# Fitting an antibody to the charged, aromatic face of a DUF7683 domain

This site mixes acidic side chains with aromatic and aliphatic patches across strands and loops. A binder must cover the nonpolar surface without leaving buried charges unpartnered. The target is a DUF7683 domain-containing protein from a Pyrinomonadaceae bacterium, and the binder is an antibody Fv. All structures and binding effects here are predicted; none is measured.

Target: MSNSQITETISATPGVALVERVMTVFDNETERLVTEYPLDSFDLKDFKHQFAVTDDDDPLMYNVYPVAPKDGGFVSKYLNGEVVFDFDKNAYFIECYDAG

Starting Fv: VH: DVQLVESGGGLVQPGGSRKLSCAASGFDDGDDRMHWVRQAPEMGLEWVAYIRLLGGRPYYGDTVKGRFTISRDNPKNTLFLQMTSLRSEDTAMYYCARYDNDTRRGGRHFEYWGQGTSVTVSS VL: NIMLTQSPSSLAVSAGERVTMSCKSTQSLFNNYYGQHLLAWYQQKPGQSPKLLIYWASTRASGVPDRFTGSGSGTDFTLTINSVQPEDLAVYYCHQSFHGNTFGGGTKLEIK

The two are predicted to dock like this:
């Protein structure tokens, strides 16, 4: 059982509607997008717990959630490669895109 | 002045390929999402794809996924749509479109549209 | 996928009349970070590219006459033209950008 968690973003294939779960990076001065990183092996339950997302409001976590410094360690576990957080320079957000 | 100018359309046989271009000018930070939107004859609008500059993955609508590739040449501020395995239902006017503002405070609405370039897939 | 259903598919009115048209979404379009509904309306006149009329459900784009009014919230949205003019002959599309990008099927407005 492990993972019939079919509603989460993961592999490119099941035949269901897929999402891409990303962390976006915005420059604090310009407010423009700098880059984004895919969240590898996104776990919906763990993210909802970490970001205090309730089923009443956003059951699939489609909305936008800021990453605070206290969340950095958690989010880092889902980032491939090295990401160095610099909260003085950038703002970071958990977002969800329709992957088609 | 902000402009989006598409080119590269024309007549193509089923199964063929074609590459569309969209030249963008008048934008001062070229890292916003750029989109393709199409409209088949006598039909409504259908979103096709978008891409961002850095770290951005391309995203595709279901009807074109696996057949179309969106890309950018950032020094030239040009958006491309490489189409392959073309079918008759891909016949459409193809528009390049862009949001007014893609900041944290900006909306996600298509303020800028090109004039379109027509692709006809016919034997 | 978020789907948008527009109604009516077409209508014809005389100049000066009030027109309303509907756009309904399969789920809420309210984005909590923007504090806005991510729904827009576009006008497409014959032979032309689409033109933005309304964004965030009710904000008029620059240069759009105030006879065009957007309203609604959640899943139900309305475009109203208070006194239709001959130049308003067009197809009107709603568009959501809350999750993915989806257009409604359009409402064709004809002027008698």
């Amino acid at each position: 059982m492990s993972n019939s968690q079919i509603t989460e973003t993961i592999s490119a294939t099941p035949g269901v509607a897929l999402v891409e779960r990303v962390m976006t990076v915005f420059d604090n001065e310009t407010e423009r997008l700098v880059t984004e990183y895919p969240l590898d092996s996104f776990d919906l339950k763990d993210f909802k717990h970490q970001f205090a997302v309730t089923d009443d409001d956003d059951p699939l976590m489609y909305n936008v959630y800021p990453v605070a410094p206290k969340d950095g360690g958690f989010v880092s576990k889902y980032l491939n490669g090295e990401v160095v957080f610099d909260f003085d320079k950038n703002a970071y957000f958990i977002e969800c895109y329709d992957a088609g | 002045d902000v402009q989006l100018v598409e080119s590269g359309g024309g007549l193509v046989q089923p199964g063929g390929s074609r590459k569309l271009s969209c030249a963008a000018s008048g934008f001062d930070d070229g890292d916003d999402r750029m989109h393709w939107v199409r409209q088949a004859p006598e039909m409504g609008l259908e979103w096709v794809a978008y891409i961002r500059l850095l770290g951005g993955r391309p995203y595709y609508g279901d009807t074109v996924k696996g057949r179309f590739t969106i890309s950018r040449d950032n020094p030239k501020n040009t958006l491309f749509l490489q189409m392959t395995s073309l079918r008759s239902e891909d016949t459409a006017m193809y528009y390049c479109a862009r949001y007014d503002n893609d900041t944290r405070r900006g909306g996600r609405h298509f303020e800028y549209w090109g004039q379109g370039t027509s692709v006809t897939v016919s034997s | 996928n978020i789907m948008l259903t527009q109604s009516p598919s077409s209508l014809a009115v005389s100049a000066g009349e009030r027109v309303t048209m509907s756009c309904k979404s399969t789920q809420s379009l309210f984005n909590n970070y923007y504090g806005q509904h991510l729904l827009a309306w576009y006008q497409q006149k014959p032979g032309q590219s689409p033109k933005l009329l309304i964004y965030w459900a009710s904000t008029r784009a620059s240069g759009v006459p105030d006879r065009f009014t957007g309203s609604g919230s959640g899943t139900d949205f309305t475009l109203t033209i208070n006194s239709v003019q001959p130049e308003d002959l067009a197809v009107y599309y709603c568009h959501q950008s809350f999750h993915g990008n989806t257009f409604g099927g359009g409402t064709k407005l004809e002027i008698k």

Numbering is sequential along each chain, not by an antibody convention. Each candidate is compared with the parent sequence, the best design so far.

## CDR-H3 and the light-chain contacts

We begin with heavy-chain D32Q+R105S. D32, in CDR-H1, has no stable contact, while R105, in CDR-H3, forms a salt bridge with target E31. Introducing the pair is predicted to leave binding intact. Q32 remains uninvolved and S105 hydrogen-bonds to target E31, so a neutral polar partner may suffice there.

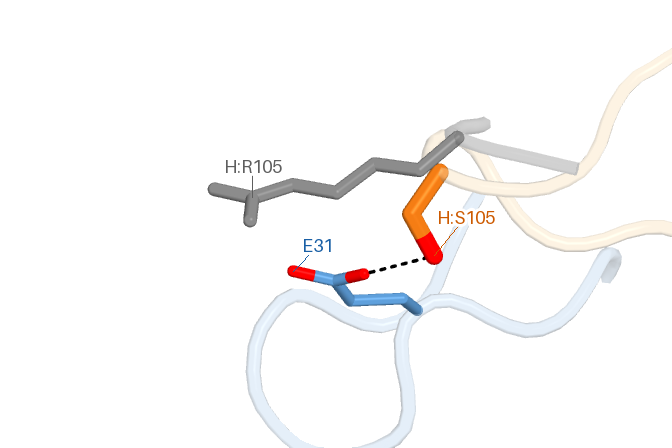
Heavy-chain R105S beside target E31, with the old side chain gray, the new one orange and target residues blue. In every panel, a dashed line is a polar contact in that particular model; the description keeps to bonds found in a majority of the models.

Next comes heavy-chain D102T + light-chain F98L. D102 grazes target F26, R32 and L33; F98, in CDR-L3, rests against target Y62 and N63. Edited this way, the binder is expected to bind less strongly. No reliable pose emerges. Leucine may cover Y62 less well than a flat ring, though either mutation could be responsible.

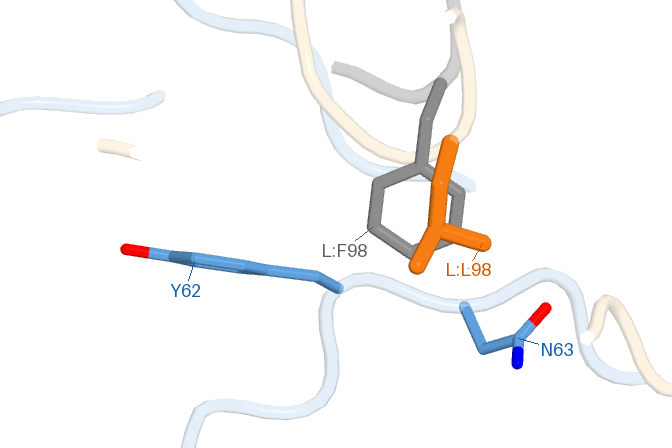
Light-chain F98L with target Y62 and N63.

Heavy-chain R104I + light-chain N32K alters two well-connected positions. R104 lies against target F26 and F93, pairs with E95 and makes a backbone-to-backbone hydrogen bond with E31. N32, in CDR-L1, bonds through its backbone to target N63. Predicted engagement remains steady. I104 keeps the aromatic packing and backbone bond but loses the salt bridge, while K32 gains one with target D57. These effects may cancel.

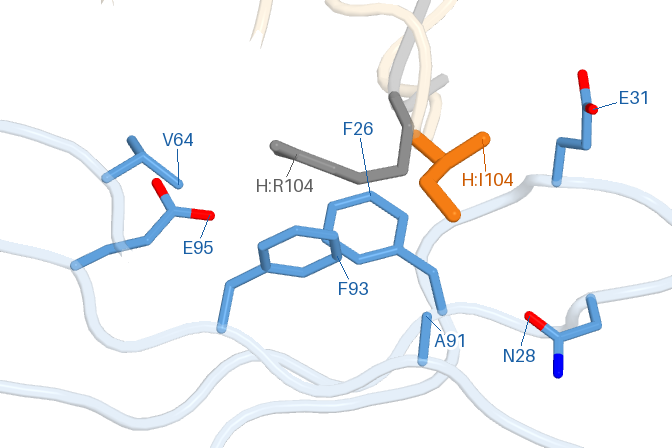
Heavy-chain R104I among target F26, E31, F93 and E95.

Heavy-chain D31N + light-chain F98V changes a CDR-H1 residue with no lasting contact and again replaces the ring against target Y62 and N63. The substitutions reduce predicted affinity, and the pose is uncertain. Two aliphatic replacements now point toward a need for the F98 ring, although neither is tested alone.

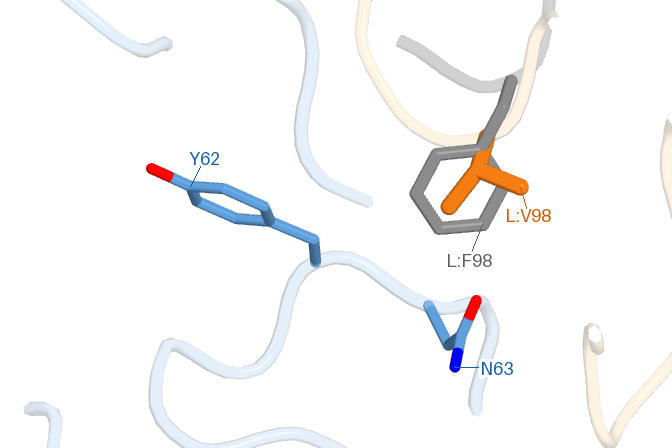
Light-chain F98V with target Y62 and N63.

## The CDR-H1 and CDR-H2 edge

In heavy-chain D29E+D32Y, the original D29 only brushes target R32, and D32 has no regular partner. Compared with the parent sequence, this candidate shows essentially no change in computed affinity. Y32 hydrogen-bonds to target R32, but heavy-chain T103 loses its packing on target E31 and R32, perhaps offsetting the gain.

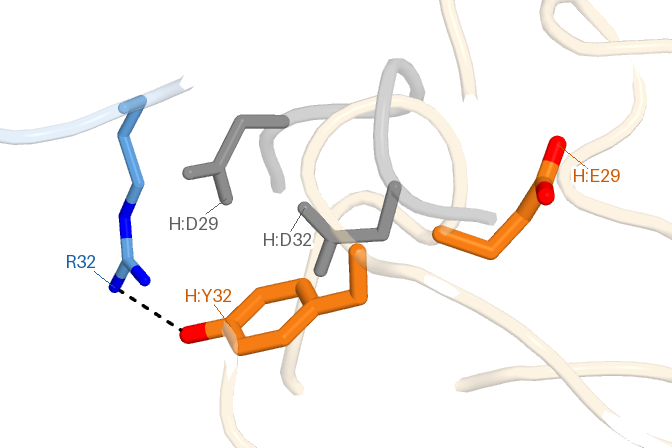
Heavy-chain D29E+D32Y near target R32.

Heavy-chain D29T+R52N changes that same marginal aspartate and a CDR-H2 arginine that lies against target L33, pairs with E36 and hydrogen-bonds to Y97. Bearing both mutations, the binder is predicted to bind about as strongly. T29 makes no stable contact. N52 hydrogen-bonds to target E36, and heavy-chain L53 settles against target L33, possibly compensating for the arginine. The starting design is still the parent sequence.

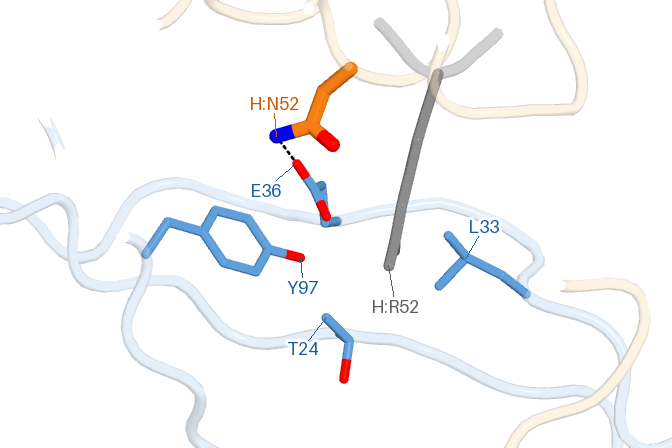
Heavy-chain R52N with target L33, E36 and Y97.

## CDR-L1 and the neighboring loops

Light-chain N31E changes a residue that only skims target N63 and V64. Introducing it is predicted to raise binding, and it becomes the parent sequence. The glutamate packs against both residues and hydrogen-bonds to the V64 backbone. Nearby, light-chain N32 bonds to target D57 and light-chain Y33 reaches target P66. The longer side chain seems to seat CDR-L1 more closely, showing that an acid can suit an acidic target when it finds a backbone donor.

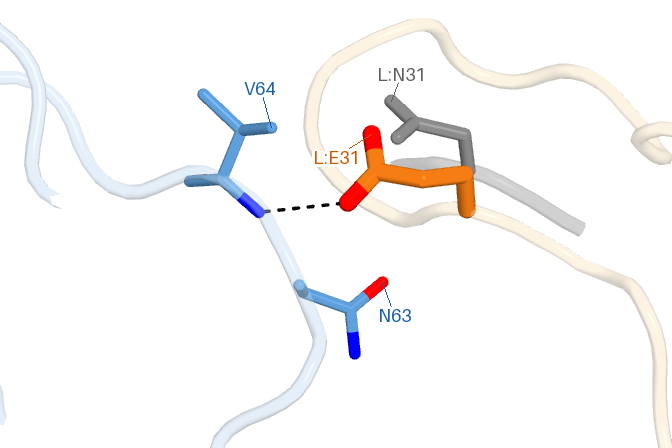
Light-chain N31E with target N63 and V64.

The next candidate is heavy-chain Y50F + light-chain N32K. Y50, in CDR-H2, has slight contact with target Y97; N32 now hydrogen-bonds to target D57 and N63. With these mutations, the binder is expected to bind more strongly, and both are carried forward. F50, lacking the hydroxyl, packs against Y97, while K32 turns the D57 contact into a salt bridge. Both plausibly help, but neither is isolated, and N32K brought no net predicted gain alongside R104I.

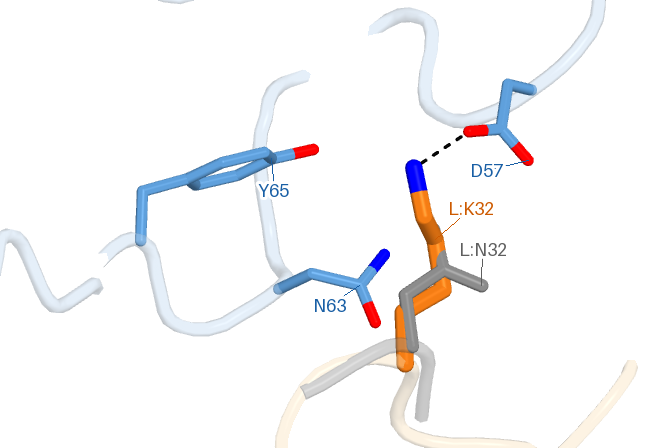
Light-chain N32K with target D57, N63 and Y65.

Heavy-chain R108F + light-chain F30P replaces a CDR-H3 arginine paired with target E95 and a CDR-L1 ring at the fringe of target N63. Predicted engagement fades sharply, and the complex cannot be placed with confidence. Phenylalanine cannot balance the charge of E95, and proline may distort CDR-L1; either could explain the large loss.

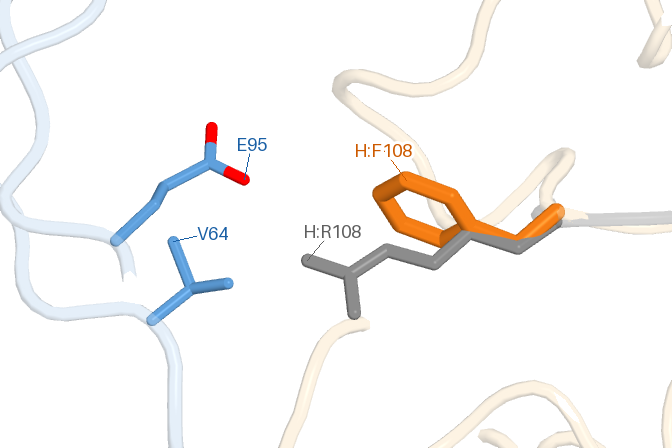
Heavy-chain R108F, overlaid on the parent's pose, with target V64 and E95.

## CDR-H2 and CDR-L3

In heavy-chain R52Q+L54F, the original R52 lies along target L33, T35 and E36, pairing with the last, while L54 has no persistent contact. The substitutions are about neutral for predicted affinity and are not kept. Q52 hydrogen-bonds to target E36 and Y97, and F54 merely grazes target V34. As with N52, an amide appears able to stand in for the charge.

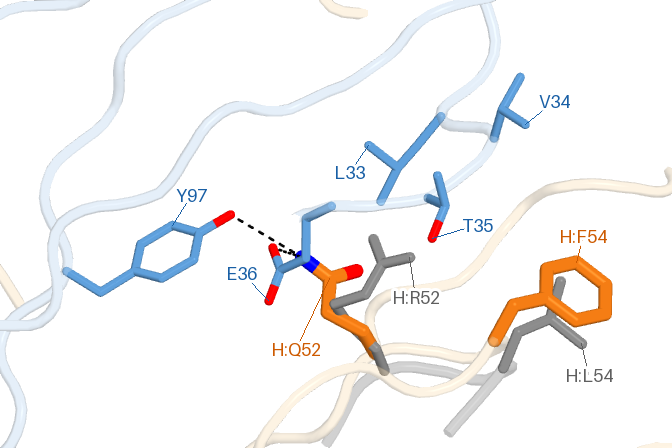
Heavy-chain R52Q+L54F with target L33, V34, T35, E36 and Y97.

Light-chain H99L replaces a CDR-L3 histidine resting on target Y62 and D98. Against the parent sequence, it shows no clear change in computed affinity, so histidine stays. Leucine keeps those contacts and adds target V19, C96 and Y97. The wider contact does not account for the flat result.

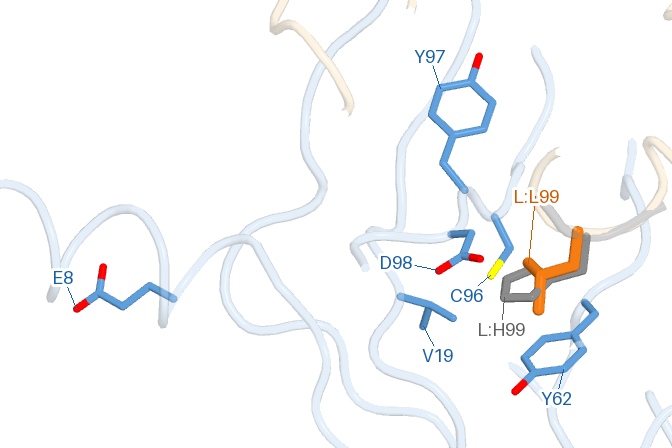
Light-chain H99L among target V19, Y62, C96, Y97 and D98.

Heavy-chain L54V+G55R changes adjacent CDR-H2 residues, neither in steady contact with the target. Bearing them, the binder is predicted to bind more strongly and becomes the parent sequence. V54 fits against target L33 and T35, while R55 lies along target E36 and hydrogen-bonds to its backbone. Heavy-chain R52 also engages target Y97. A compact branched residue and a long hydrogen-bond donor seem to suit this strand, though their contributions cannot be separated.

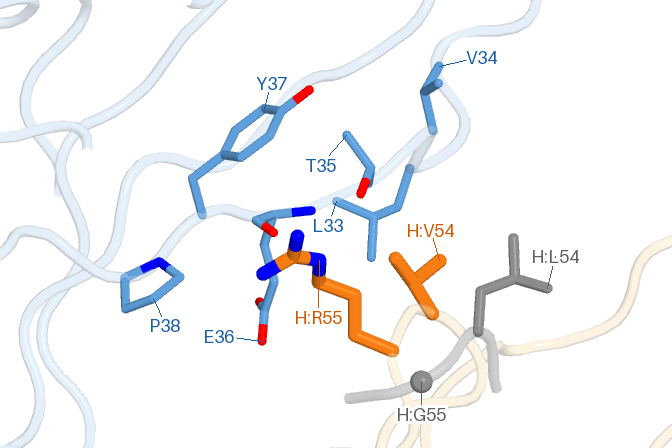
Heavy-chain L54V+G55R along target L33, T35 and E36.

## The rim of the interface

Heavy-chain L53P+N101E alters a CDR-H2 leucine without a stable contact and a CDR-H3 asparagine that brushes target R32. Introducing the pair is predicted to leave binding much as it is. P53 just reaches target L33 and E101 finds no partner, so both appear peripheral.

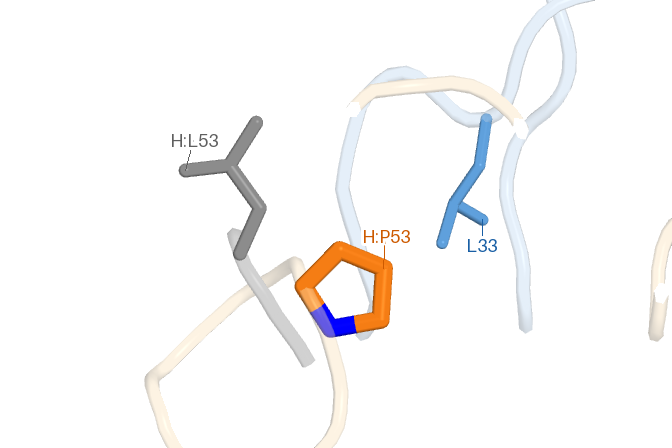
Heavy-chain L53P near target L33.

Heavy-chain N101E alone tests the same light touch on target R32. With this mutation, the binder is expected to bind about as strongly, and the parent sequence stands. E101 again makes no lasting contact: a nearby opposite charge does not guarantee a salt bridge.

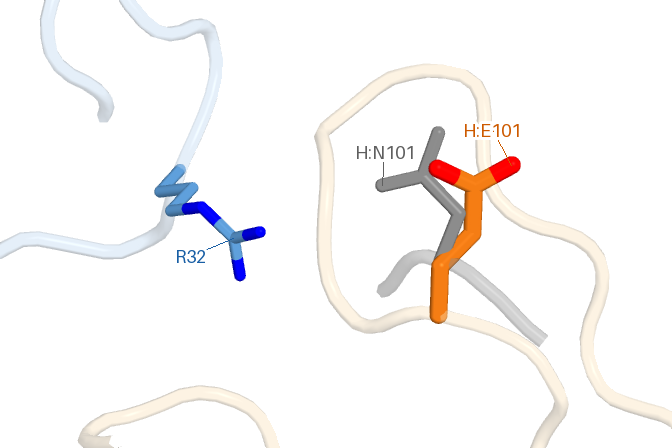
Heavy-chain N101E near target R32.

Light-chain Q27M+F30Q changes CDR-L1 residues that skim target Y62 and N63, respectively. Predicted engagement weakens, so the candidate is dropped. M27 packs on Y62 and Q30 bonds through its backbone to N63, but heavy-chain R104 loses its backbone bond to target E31, and heavy-chain T103 its packing there. Both candidates that replace F30 fare worse, suggesting that its ring may support the loop, although each carries another mutation.

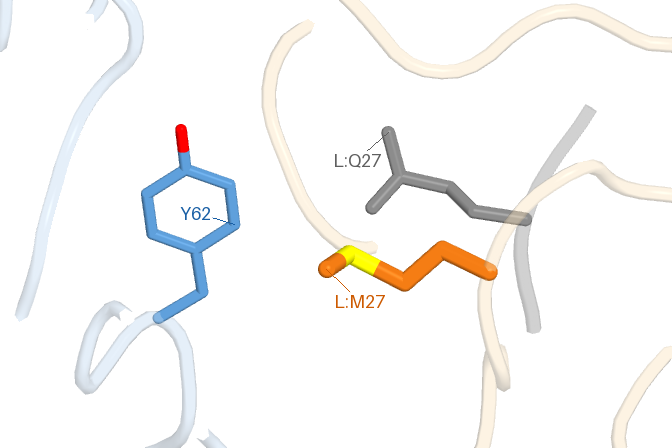
Light-chain Q27M beside target Y62.

## What the target asks of a binder

The best design combines heavy-chain Y50F+L54V+G55R with light-chain N31E+N32K. It is predicted to bind far better than the start, with a confidently modelled interface.

Final Fv: VH: DVQLVESGGGLVQPGGSRKLSCAASGFDDGDDRMHWVRQAPEMGLEWVAFIRLVRGRPYYGDTVKGRFTISRDNPKNTLFLQMTSLRSEDTAMYYCARYDNDTRRGGRHFEYWGQGTSVTVSS VL: NIMLTQSPSSLAVSAGERVTMSCKSTQSLFEKYYGQHLLAWYQQKPGQSPKLLIYWASTRASGVPDRFTGSGSGTDFTLTINSVQPEDLAVYYCHQSFHGNTFGGGTKLEIK

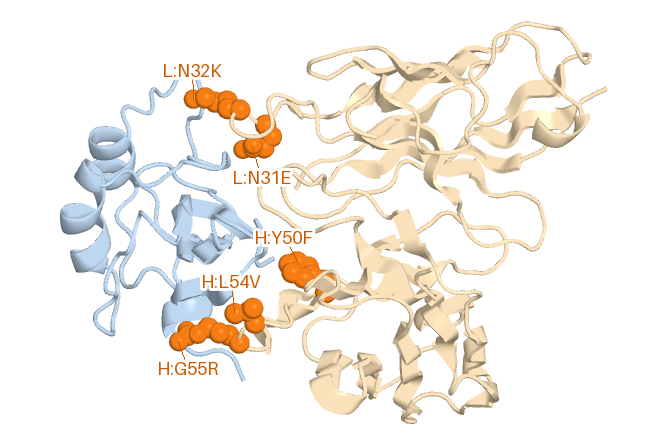
The final complex, with the target pale blue, the binder pale orange and side chains that differ from the start as orange spheres.

On the light chain, the predictions favor a glutamate at 31 reaching the target V64 backbone, a lysine at 32 facing target D57, and aromatic rings at 33 and 98 covering target V64, P66, F93 and Y62.

On the heavy chain, they favor phenylalanine at 50 near target Y97, and valine at 54 with arginine at 55 along target L33, T35 and E36. R57 and Y59 meet target E20, and R108 pairs with target E95. Position 104 supplies nonpolar bulk against target F26 and F93 and a backbone bond to E31. Positions 52 and 105 appear to accept neutral hydrogen-bond donors.

The predictions argue against shrinking light-chain F98, replacing light-chain F30 or removing the charge of heavy-chain R108, though all three cautions rest on paired mutations. They show little to gain from the changes tried at heavy-chain 29, 32, 53 and 101.